Designing a minibinder against a bacterial hemimethylated DNA-binding domain-containing protein

Target sequence: MSGSIGSSNGQSRDGSGAEARALFSPGQLIHHRLFDYRGVIVDVDATCQASEEWYERVARSRPPRDQPWYHVLVHGATHMTYVAQRNLEPDESGQPIAHPLLDHFFSVFREGRYETGDPVN

Starting binder: QPPKSWFDRLVEAFLKLFGKLGLKLEFDPRDFSLILYPDPKNKKLNDAAVAEFAKIFKRLRAEYRASQ

Predicted structure:
Amino acid sequence: MSGSIGSSNGQSRDGSGAEARALFSPGQLIHHRLFDYRGVIVDVDATCQASEEWYERVARSRPPRDQPWYHVLVHGATHMTYVAQRNLEPDESGQPIAHPLLDHFFSVFREGRYETGDPVN
Amino acid sequence: QPPKSWFDRLVEAFLKLFGKLGLKLEFDPRDFSLILYPDPKNKKLNDAAVAEFAKIFKRLRAEYRASQ
């Protein structure tokens, strides 16, 4: 097997004004690549909002602060975590989330995704 | 000496609230976790704490978005 040439044409060099785009959105199920847990996103920040002091103490993988960071309810736990986009990937199981805060943020689970249930006008 | 971030204000508000209620709230530095330890003997208190957590979180998020 040959020919796995990793030529990436997606070299969109971000100019100084480019903003990182969120890959995930509220209600989406995700899996944490390093800590191997599932969860659901409840909110997103375009950049890390934790202070530099907190980041220096706890962000062991040194994920970029200038990319999106997500507030996540951890499946099967009582945790709410704040996670950099680089550490997340889509959840492939499509299964519901067990969390005590879940029903305070979402009311509908449909097609592997959570929704509020009331559209905003 | 920059102003405290939205995230830091959230953590402080929860520590103040849950310390008054006698519930355990722990910050796990390994992954930015806020951990609520419910009291297995007091379901009503646990349910109220979860509801108040969600209320405070949503309020601080709204304040943050309004300040952008």
């Amino acid at each position: 097997m040959s020919g796995s040439i990793g030529s990436s044409n997606g070299q969109s060099r971000d100019g100084s004004g480019a903003e990182a785009r969120a890959l995930f959105s509220p209600g989406q199920l995700i899996h944490h690549r390093l800590f191997d847990y599932r969860g659901v996103i409840v909110d997103v920040d375009a950049t890390c909002q934790a202070s530099e002091e907190w980041y220096e103490r706890v962000a062991r993988s040194r994920p970029p602060r200038d990319q999106p960071w997500y507030h996540v309810l951890v499946h099967g736990a009582t945790h709410m975590t704040y996670v950099a986009q680089r550490n997340l990937e889509p959840d492939e199981s499509g299964q519901p989330i067990a969390h005590p805060l879940l029903d305070h943020f979402f009311s509908v689970f449909r097609e592997g995704r959570y929704e509020t249930g009331d559209p905003v006008n | 000496q920059p102003p405290k971030s939205w995230f830091d204000r959230l953590v402080e508000a929860f520590l103040k609230l849950f310390g008054k209620l006698g519930l355990k709230l722990e910050f796990d530095p390994r992954d930015f976790s806020l951990i609520l330890y419910p009291d297995p003997k007091n379901k009503k208190l646990n349910d109220a704490a979860v509801a108040e957590f969600a209320k405070i979180f949503k309020r601080l998020r709204a304040e943050y978005r309004a300040s952008q």

All structures and outcomes here are computed by a structural model, so they are plausible but unmeasured.

1. Binder Pro29, in a loop, rests against target Val58. Would Pro29Lys leave the binder holding the target any differently from the starting design? Yes, it is predicted to bind more strongly, and this mutant becomes the reference for the next comparison. The lysine sits near target Arg57, another positive charge, so the contacts do not explain the gain.

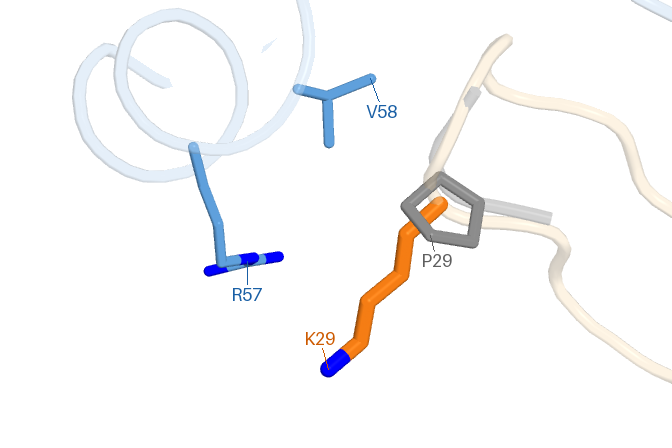
Pro29Lys, with the old side chain in gray, the new one in orange, and target Arg57 and Val58 in blue. In every panel, a dashed line is a polar contact in that particular model; the description keeps to bonds found in a majority of the models.

2. Trp6, in the binder's first helix, leans on target His71. Does Trp6Gln enhance binding? No, predicted binding falls sharply, and the reference stays. The model cannot place this mutant reliably, which suggests that a small amide cannot replace the broad ring against the histidine.

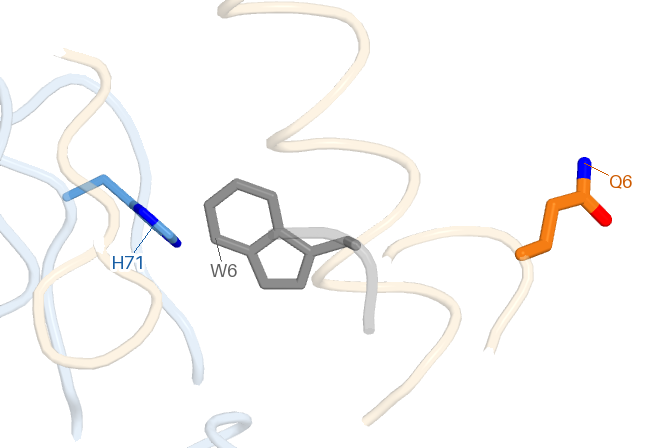
Trp6Gln, laid onto the earlier pose beside target His71.

3. Leu34, in the binder's second strand, forms a backbone hydrogen bond with target Met80. In what direction, if any, would Leu34Lys move binding? Downward, the model predicts, so leucine stays. The binder shifts, Lys34 finds no lasting partner, and binder Phe27 and Phe32 leave target Trp54. Lysine could make the same backbone bond, so its charged side chain probably unsettles the strand's position.

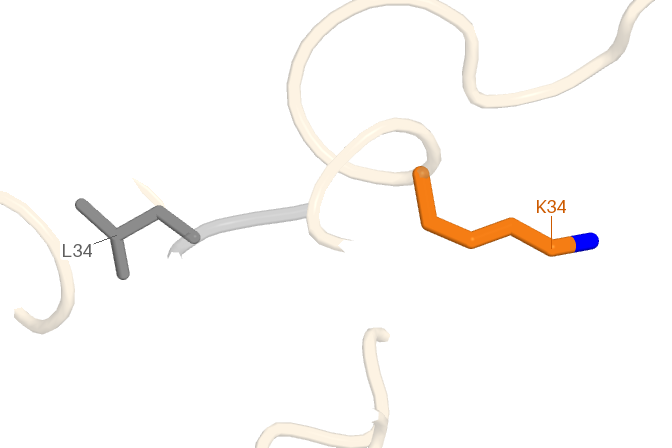
Leu34Lys, with the old binder laid onto the new pose.

4. On the same strand, binder Phe32 touches target Trp54 and Tyr82 and pairs with the latter's backbone. Would Phe32Glu bind any differently from the reference? Yes, more weakly in the prediction, and the swap is dropped. Glutamate meets target Val58 and Ala59 instead. A carboxylate is probably a poor substitute for a ring among these nonpolar neighbors.

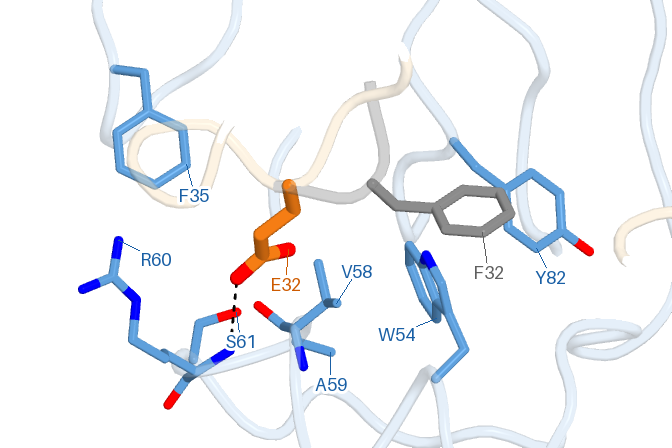
Phe32Glu, with target residues including Trp54, Val58, Ala59 and Tyr82.

5. Binder Trp6 and Ile35 touch target His71 and His79 respectively, while Arg61, in the binder's second helix, forms salt bridges with target Asp43 and Asp45. Does combining Trp6Gln, Ile35Thr and Arg61Lys enhance binding? No, it greatly reduces predicted binding, and none is kept. No dependable pose emerges. Trp6Gln does that alone, so this says little about the other swaps.

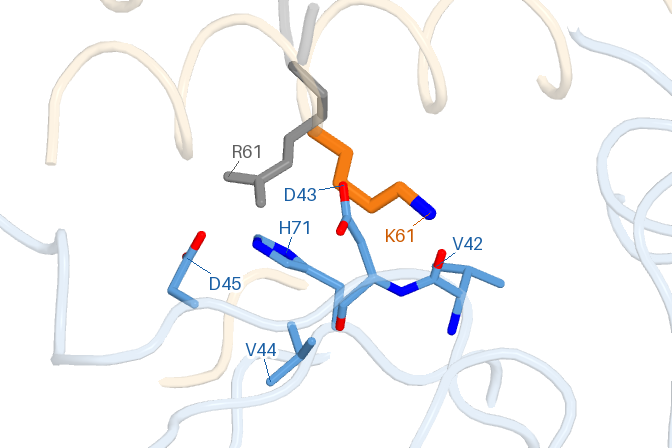
Arg61Lys, laid onto the earlier pose near target Asp43, Val44 and Asp45.

6. In the reference, first-helix Phe7 has no stable target partner, strand residue Leu36 hydrogen-bonds through its backbone to target Thr78, and second-helix Tyr64 touches and hydrogen-bonds to target Gln49. Which way, if any, would Phe7Tyr, Leu36Phe and Tyr64Trp move binding? Far upward in the prediction, and all three enter the reference. Tyr7 pairs backbones with target Gln49 and nestles against it and target Ala50, His71 and Tyr82. Nearby, binder Ser5 and Asp8 gain contacts with target Ser51. Phe36 keeps the backbone bond, while Trp64 touches Gln49 without a hydrogen bond. A better-seated first helix may explain the gain, but no single swap can be credited.

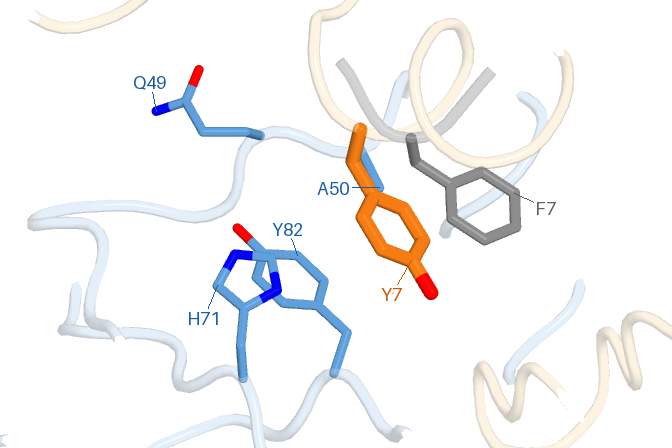
Phe7Tyr among target Gln49, Ala50, His71 and Tyr82, with the old binder laid onto the new pose.

7. Binder Lys29 lies against target Arg57, its loop neighbor Arg30 grazes target Arg57 and Val58, and second-helix Val50 touches target Pro100 and Leu101. Would Lys29Pro, Arg30Ala and Val50Pro change binding? Yes, it is predicted to be much weaker, so the reference stands. Pro50 keeps only Pro100, and binder Tyr7 loses Gln49. Proline may distort the helix, though this mutant also undoes the earlier gain at position 29.

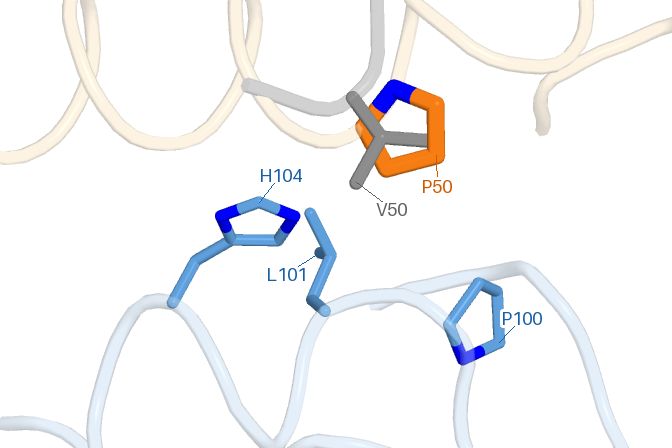
Val50Pro beside target Pro100, Leu101 and His104.

8. Lys58, in the binder's second helix, hydrogen-bonds to the backbone of target His104 and lies along target Phe105. Does Lys58Tyr enhance binding? No, it reduces modelled binding, and lysine stays. Tyrosine still meets Phe105 but loses the hydrogen bond. The site seems to suit a flexible chain that also offers a donor to the target's backbone.

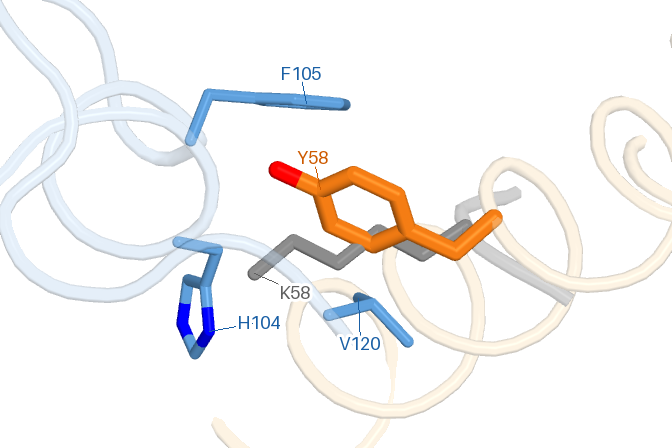
Lys58Tyr with target His104, Phe105 and Val120.

9. Binder Asp31, in the loop, touches target Phe35; binder Phe53 sits against target Met80 and Leu101; and binder Arg61 bonds to target Asp43, Asp45 and the Val44 backbone. Where, if anywhere, would Asp31Glu, Phe53Tyr and Arg61Val take binding? Steeply downward in the prediction, and all are discarded. The binder's placement becomes uncertain. Valine cannot form salt bridges, and tyrosine brings a hydroxyl to a greasy patch, so either could contribute.

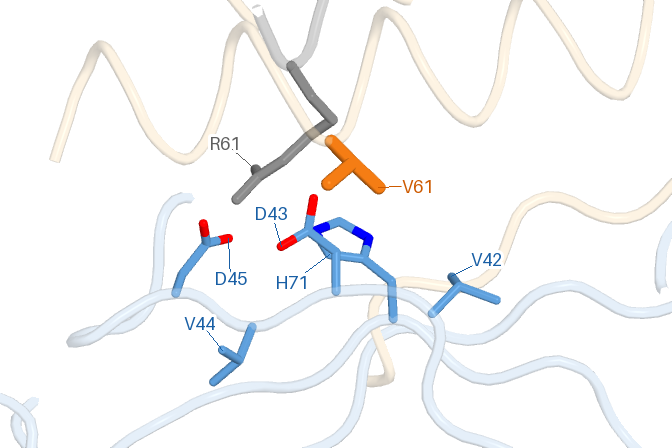
Arg61Val, laid onto the earlier pose near target Asp43, Val44 and Asp45.

10. Binder Lys29 and Ile35 touch target Arg57 and His79 respectively, and second-helix Ala51 just reaches target His104. Would Lys29Gln, Ile35Leu and Ala51Gln alter binding? Yes, computed binding is far weaker, and the reference is unchanged. Gln29 only brushes target Val58 and Arg60, Leu35 keeps His79, and Gln51 meets His104 more fully. Binder Tyr7, however, loses target Gln49, which may outweigh the added contact.

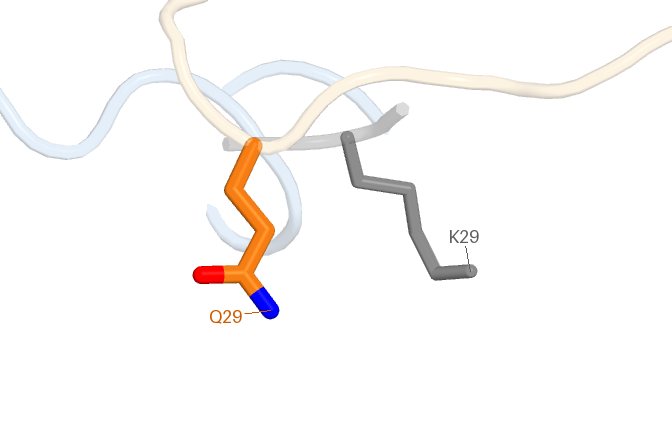
Lys29Gln, with the old binder laid onto the new pose.

11. Binder Tyr7 sits among target Gln49, Ala50, His71 and Tyr82, binder Phe36 bonds to target Thr78, and second-helix Ala54 fits against target His104 and Phe105. Does the mutant with Tyr7Gln, Phe36Ser and Ala54Gln enhance binding? No, expected binding drops greatly, and it is set aside. There is no trustworthy pose to inspect. Losing two rings and crowding a snug alanine site are both plausible causes.

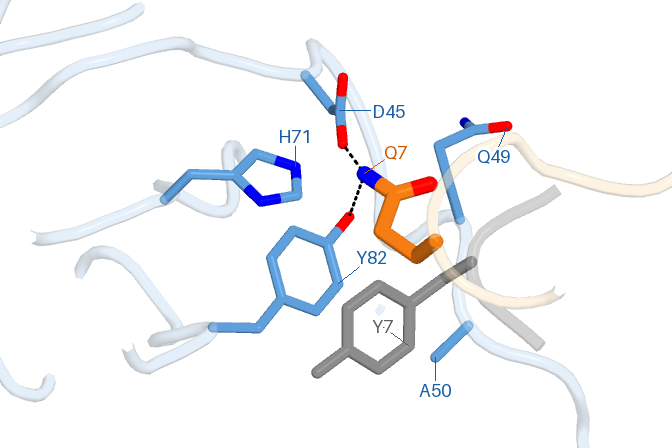
Tyr7Gln with target Asp45, Gln49, Ala50, His71 and Tyr82.

12. Binder Lys29 meets target Arg57, binder Arg61 bridges target Asp43 and Asp45, and binder Trp64 covers target Gln49. In what direction, if any, would Lys29Pro, Arg61Lys and Trp64Tyr move binding? Downward, by prediction, so none carries forward. Lys61 preserves the salt bridges and Tyr64 regains its hydrogen bond, but Pro29 only skims the target and binder Tyr7 loses its backbone bond. Given the first mutant, restoring proline may account for some of the loss.

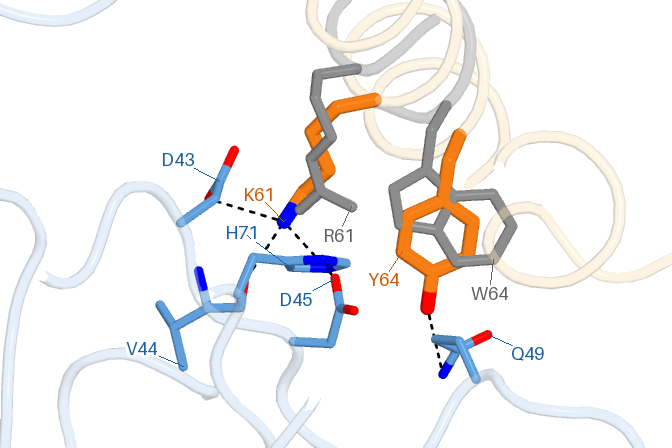
Arg61Lys and Trp64Tyr near target Asp43, Asp45 and Gln49.

13. Phe27, in the binder's first strand, rests on target Trp54. Would Phe27Gly bind any differently from the reference? Yes, much more weakly in the model, so phenylalanine stays. Glycine makes no lasting contact, and binder Asp8 also stops leaning on Trp54. Removing the ring probably exposes that tryptophan and may loosen the binder's own strand.

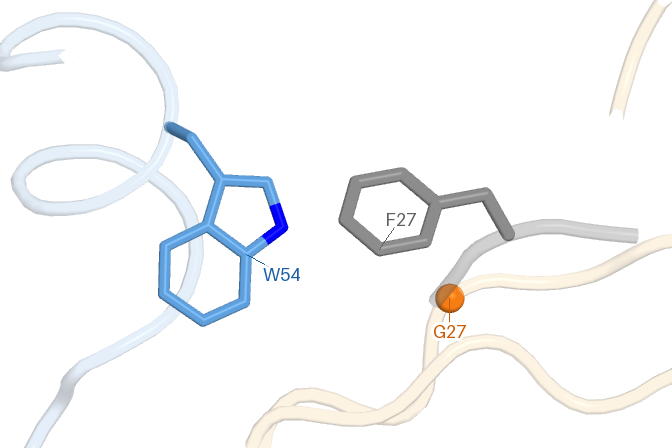
Phe27Gly beside target Trp54.

14. Binder Phe32 now fills a pocket of target Ala50, Trp54, Val58, Trp69 and Tyr82. Does Phe32Val enhance binding? No, it strongly reduces predicted binding and is not kept. Valine retains most of those neighbors and the backbone bond to Tyr82, but trades target Ala50 for Ala59, while binder Tyr7 loses its backbone bond. Being nonpolar seems insufficient here: the pocket probably needs the ring's bulk.

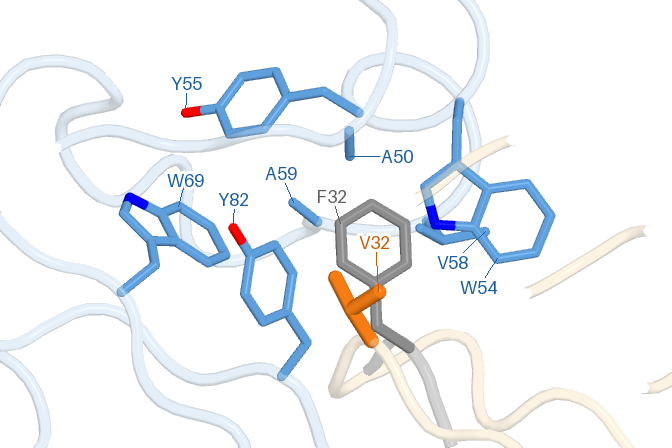
Phe32Val amid target residues including Ala50, Trp54, Val58, Trp69 and Tyr82.

15. Binder Phe32 occupies that pocket, while binder Phe36 and Trp64 meet target Thr78 and Gln49. Which way, if any, would Phe32Ser, Phe36Tyr and Trp64Tyr move binding? Far downward, the model predicts, and the reference holds. Ser32 touches only target Trp54, although Tyr36 adds contact with target Thr78 and Pro100 and Tyr64 hydrogen-bonds to Gln49. An underfilled pocket is the likely cause, in line with the single swaps at position 32.

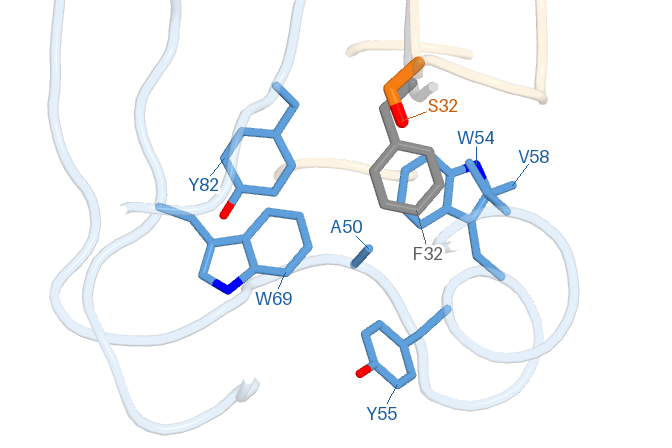
Phe32Ser with target residues including Trp54, Trp69 and Tyr82.

16. Binder Phe27 touches target Trp54, binder Arg30 brushes target Arg57 and Val58, and binder Phe36 bonds to target Thr78. Would Phe27Leu, Arg30Ile and Phe36Leu change binding? Yes, it is expected to be much weaker, and the swaps are dropped. Neither leucine holds a stable contact, and Ile30 only grazes target Tyr82. Since Leu36 bonds to Thr78 in earlier designs, losing that bond probably reflects a wider rearrangement.

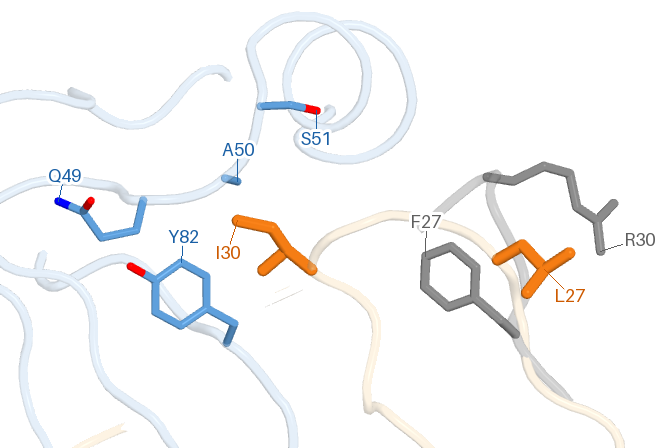
Arg30Ile and Phe27Leu with target Gln49, Ala50, Ser51 and Tyr82, the old binder laid onto the new pose.

17. Along the binder's second helix, Val50 meets target Pro100 and Leu101, Lys58 meets target His104 and Phe105, and Trp64 meets target Gln49. Does combining Val50Trp, Lys58Thr and Trp64Glu enhance binding? No, computed binding falls steeply, and the reference remains. Trp50 keeps valine's partners, but Thr58 loses the hydrogen bond and scarcely reaches Phe105, and Glu64 disengages. The helix's far end probably loses its grip.

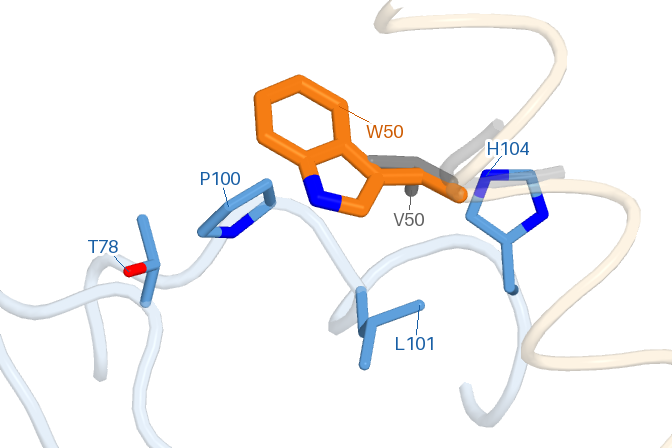
Val50Trp near target Thr78, Pro100, Leu101 and His104.

18. Val11, in the binder's first helix, touches target Trp54. In what direction, if any, would Val11Arg move binding? Sharply downward in the prediction, so valine stays. Arginine still reaches Trp54, but binder Ser5 no longer rests on target Ala50 and Ser51, and binder Tyr7 loses its backbone bond. The long, charged chain may nudge the helix out of place.

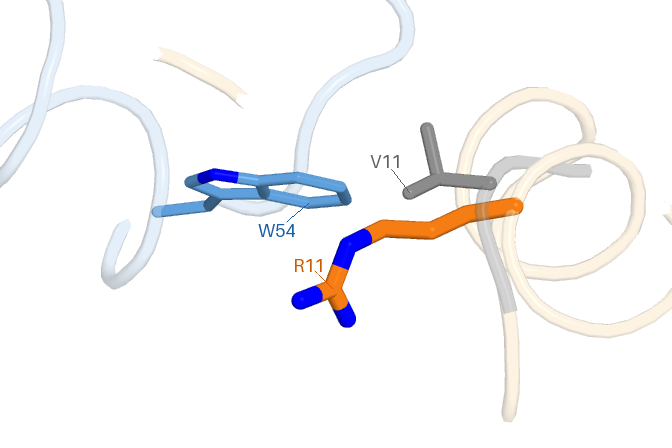
Val11Arg beside target Trp54.

The best design overall is mutant 6, which carries Pro29Lys, Phe7Tyr, Leu36Phe and Tyr64Trp. It is predicted to bind far better than the start, with a confidently modelled interface.

Final binder: QPPKSWYDRLVEAFLKLFGKLGLKLEFDKRDFSLIFYPDPKNKKLNDAAVAEFAKIFKRLRAEWRASQ

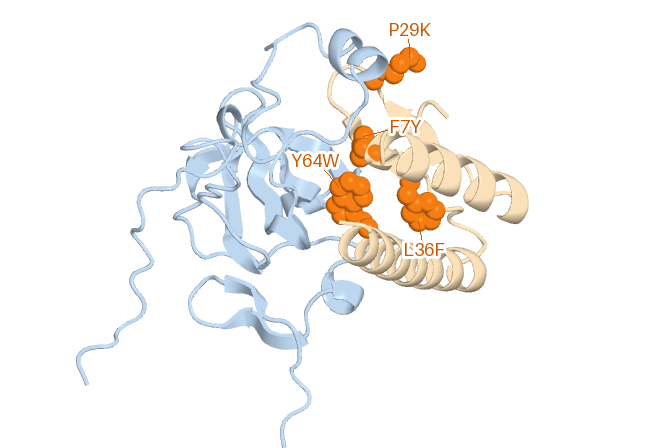
The final complex, with the target pale blue, the binder pale orange and the side chains that differ from the start as orange spheres.

The predictions favor a binder that surrounds target Trp54 with aromatic rings at positions 27 and 32 and a compact nonpolar residue at 11, and that sets Trp6 against target His71. They favor binder Tyr7, Phe36 and Trp64 as a set, and many weaker mutants lose Tyr7's backbone bond to target Gln49. Leucine suits binder position 34, where the strand pairs with target Met80, and lysine is preferred at 29 for reasons the contacts leave open.

On the second helix, the favored design has Lys58 bonding to the backbone of target His104 and a positive residue at 61 facing target Asp43 and Asp45, though 61 is never changed alone. Binder Val50, Phe53, Ala54 and the untested Phe57 cover a largely nonpolar surface that includes target Met80, Leu101 and Phe105. The predictions argue against shrinking the rings at 6, 27 or 32, against the charges tried at 11, 32 and 34, and, less certainly, against proline within the second helix.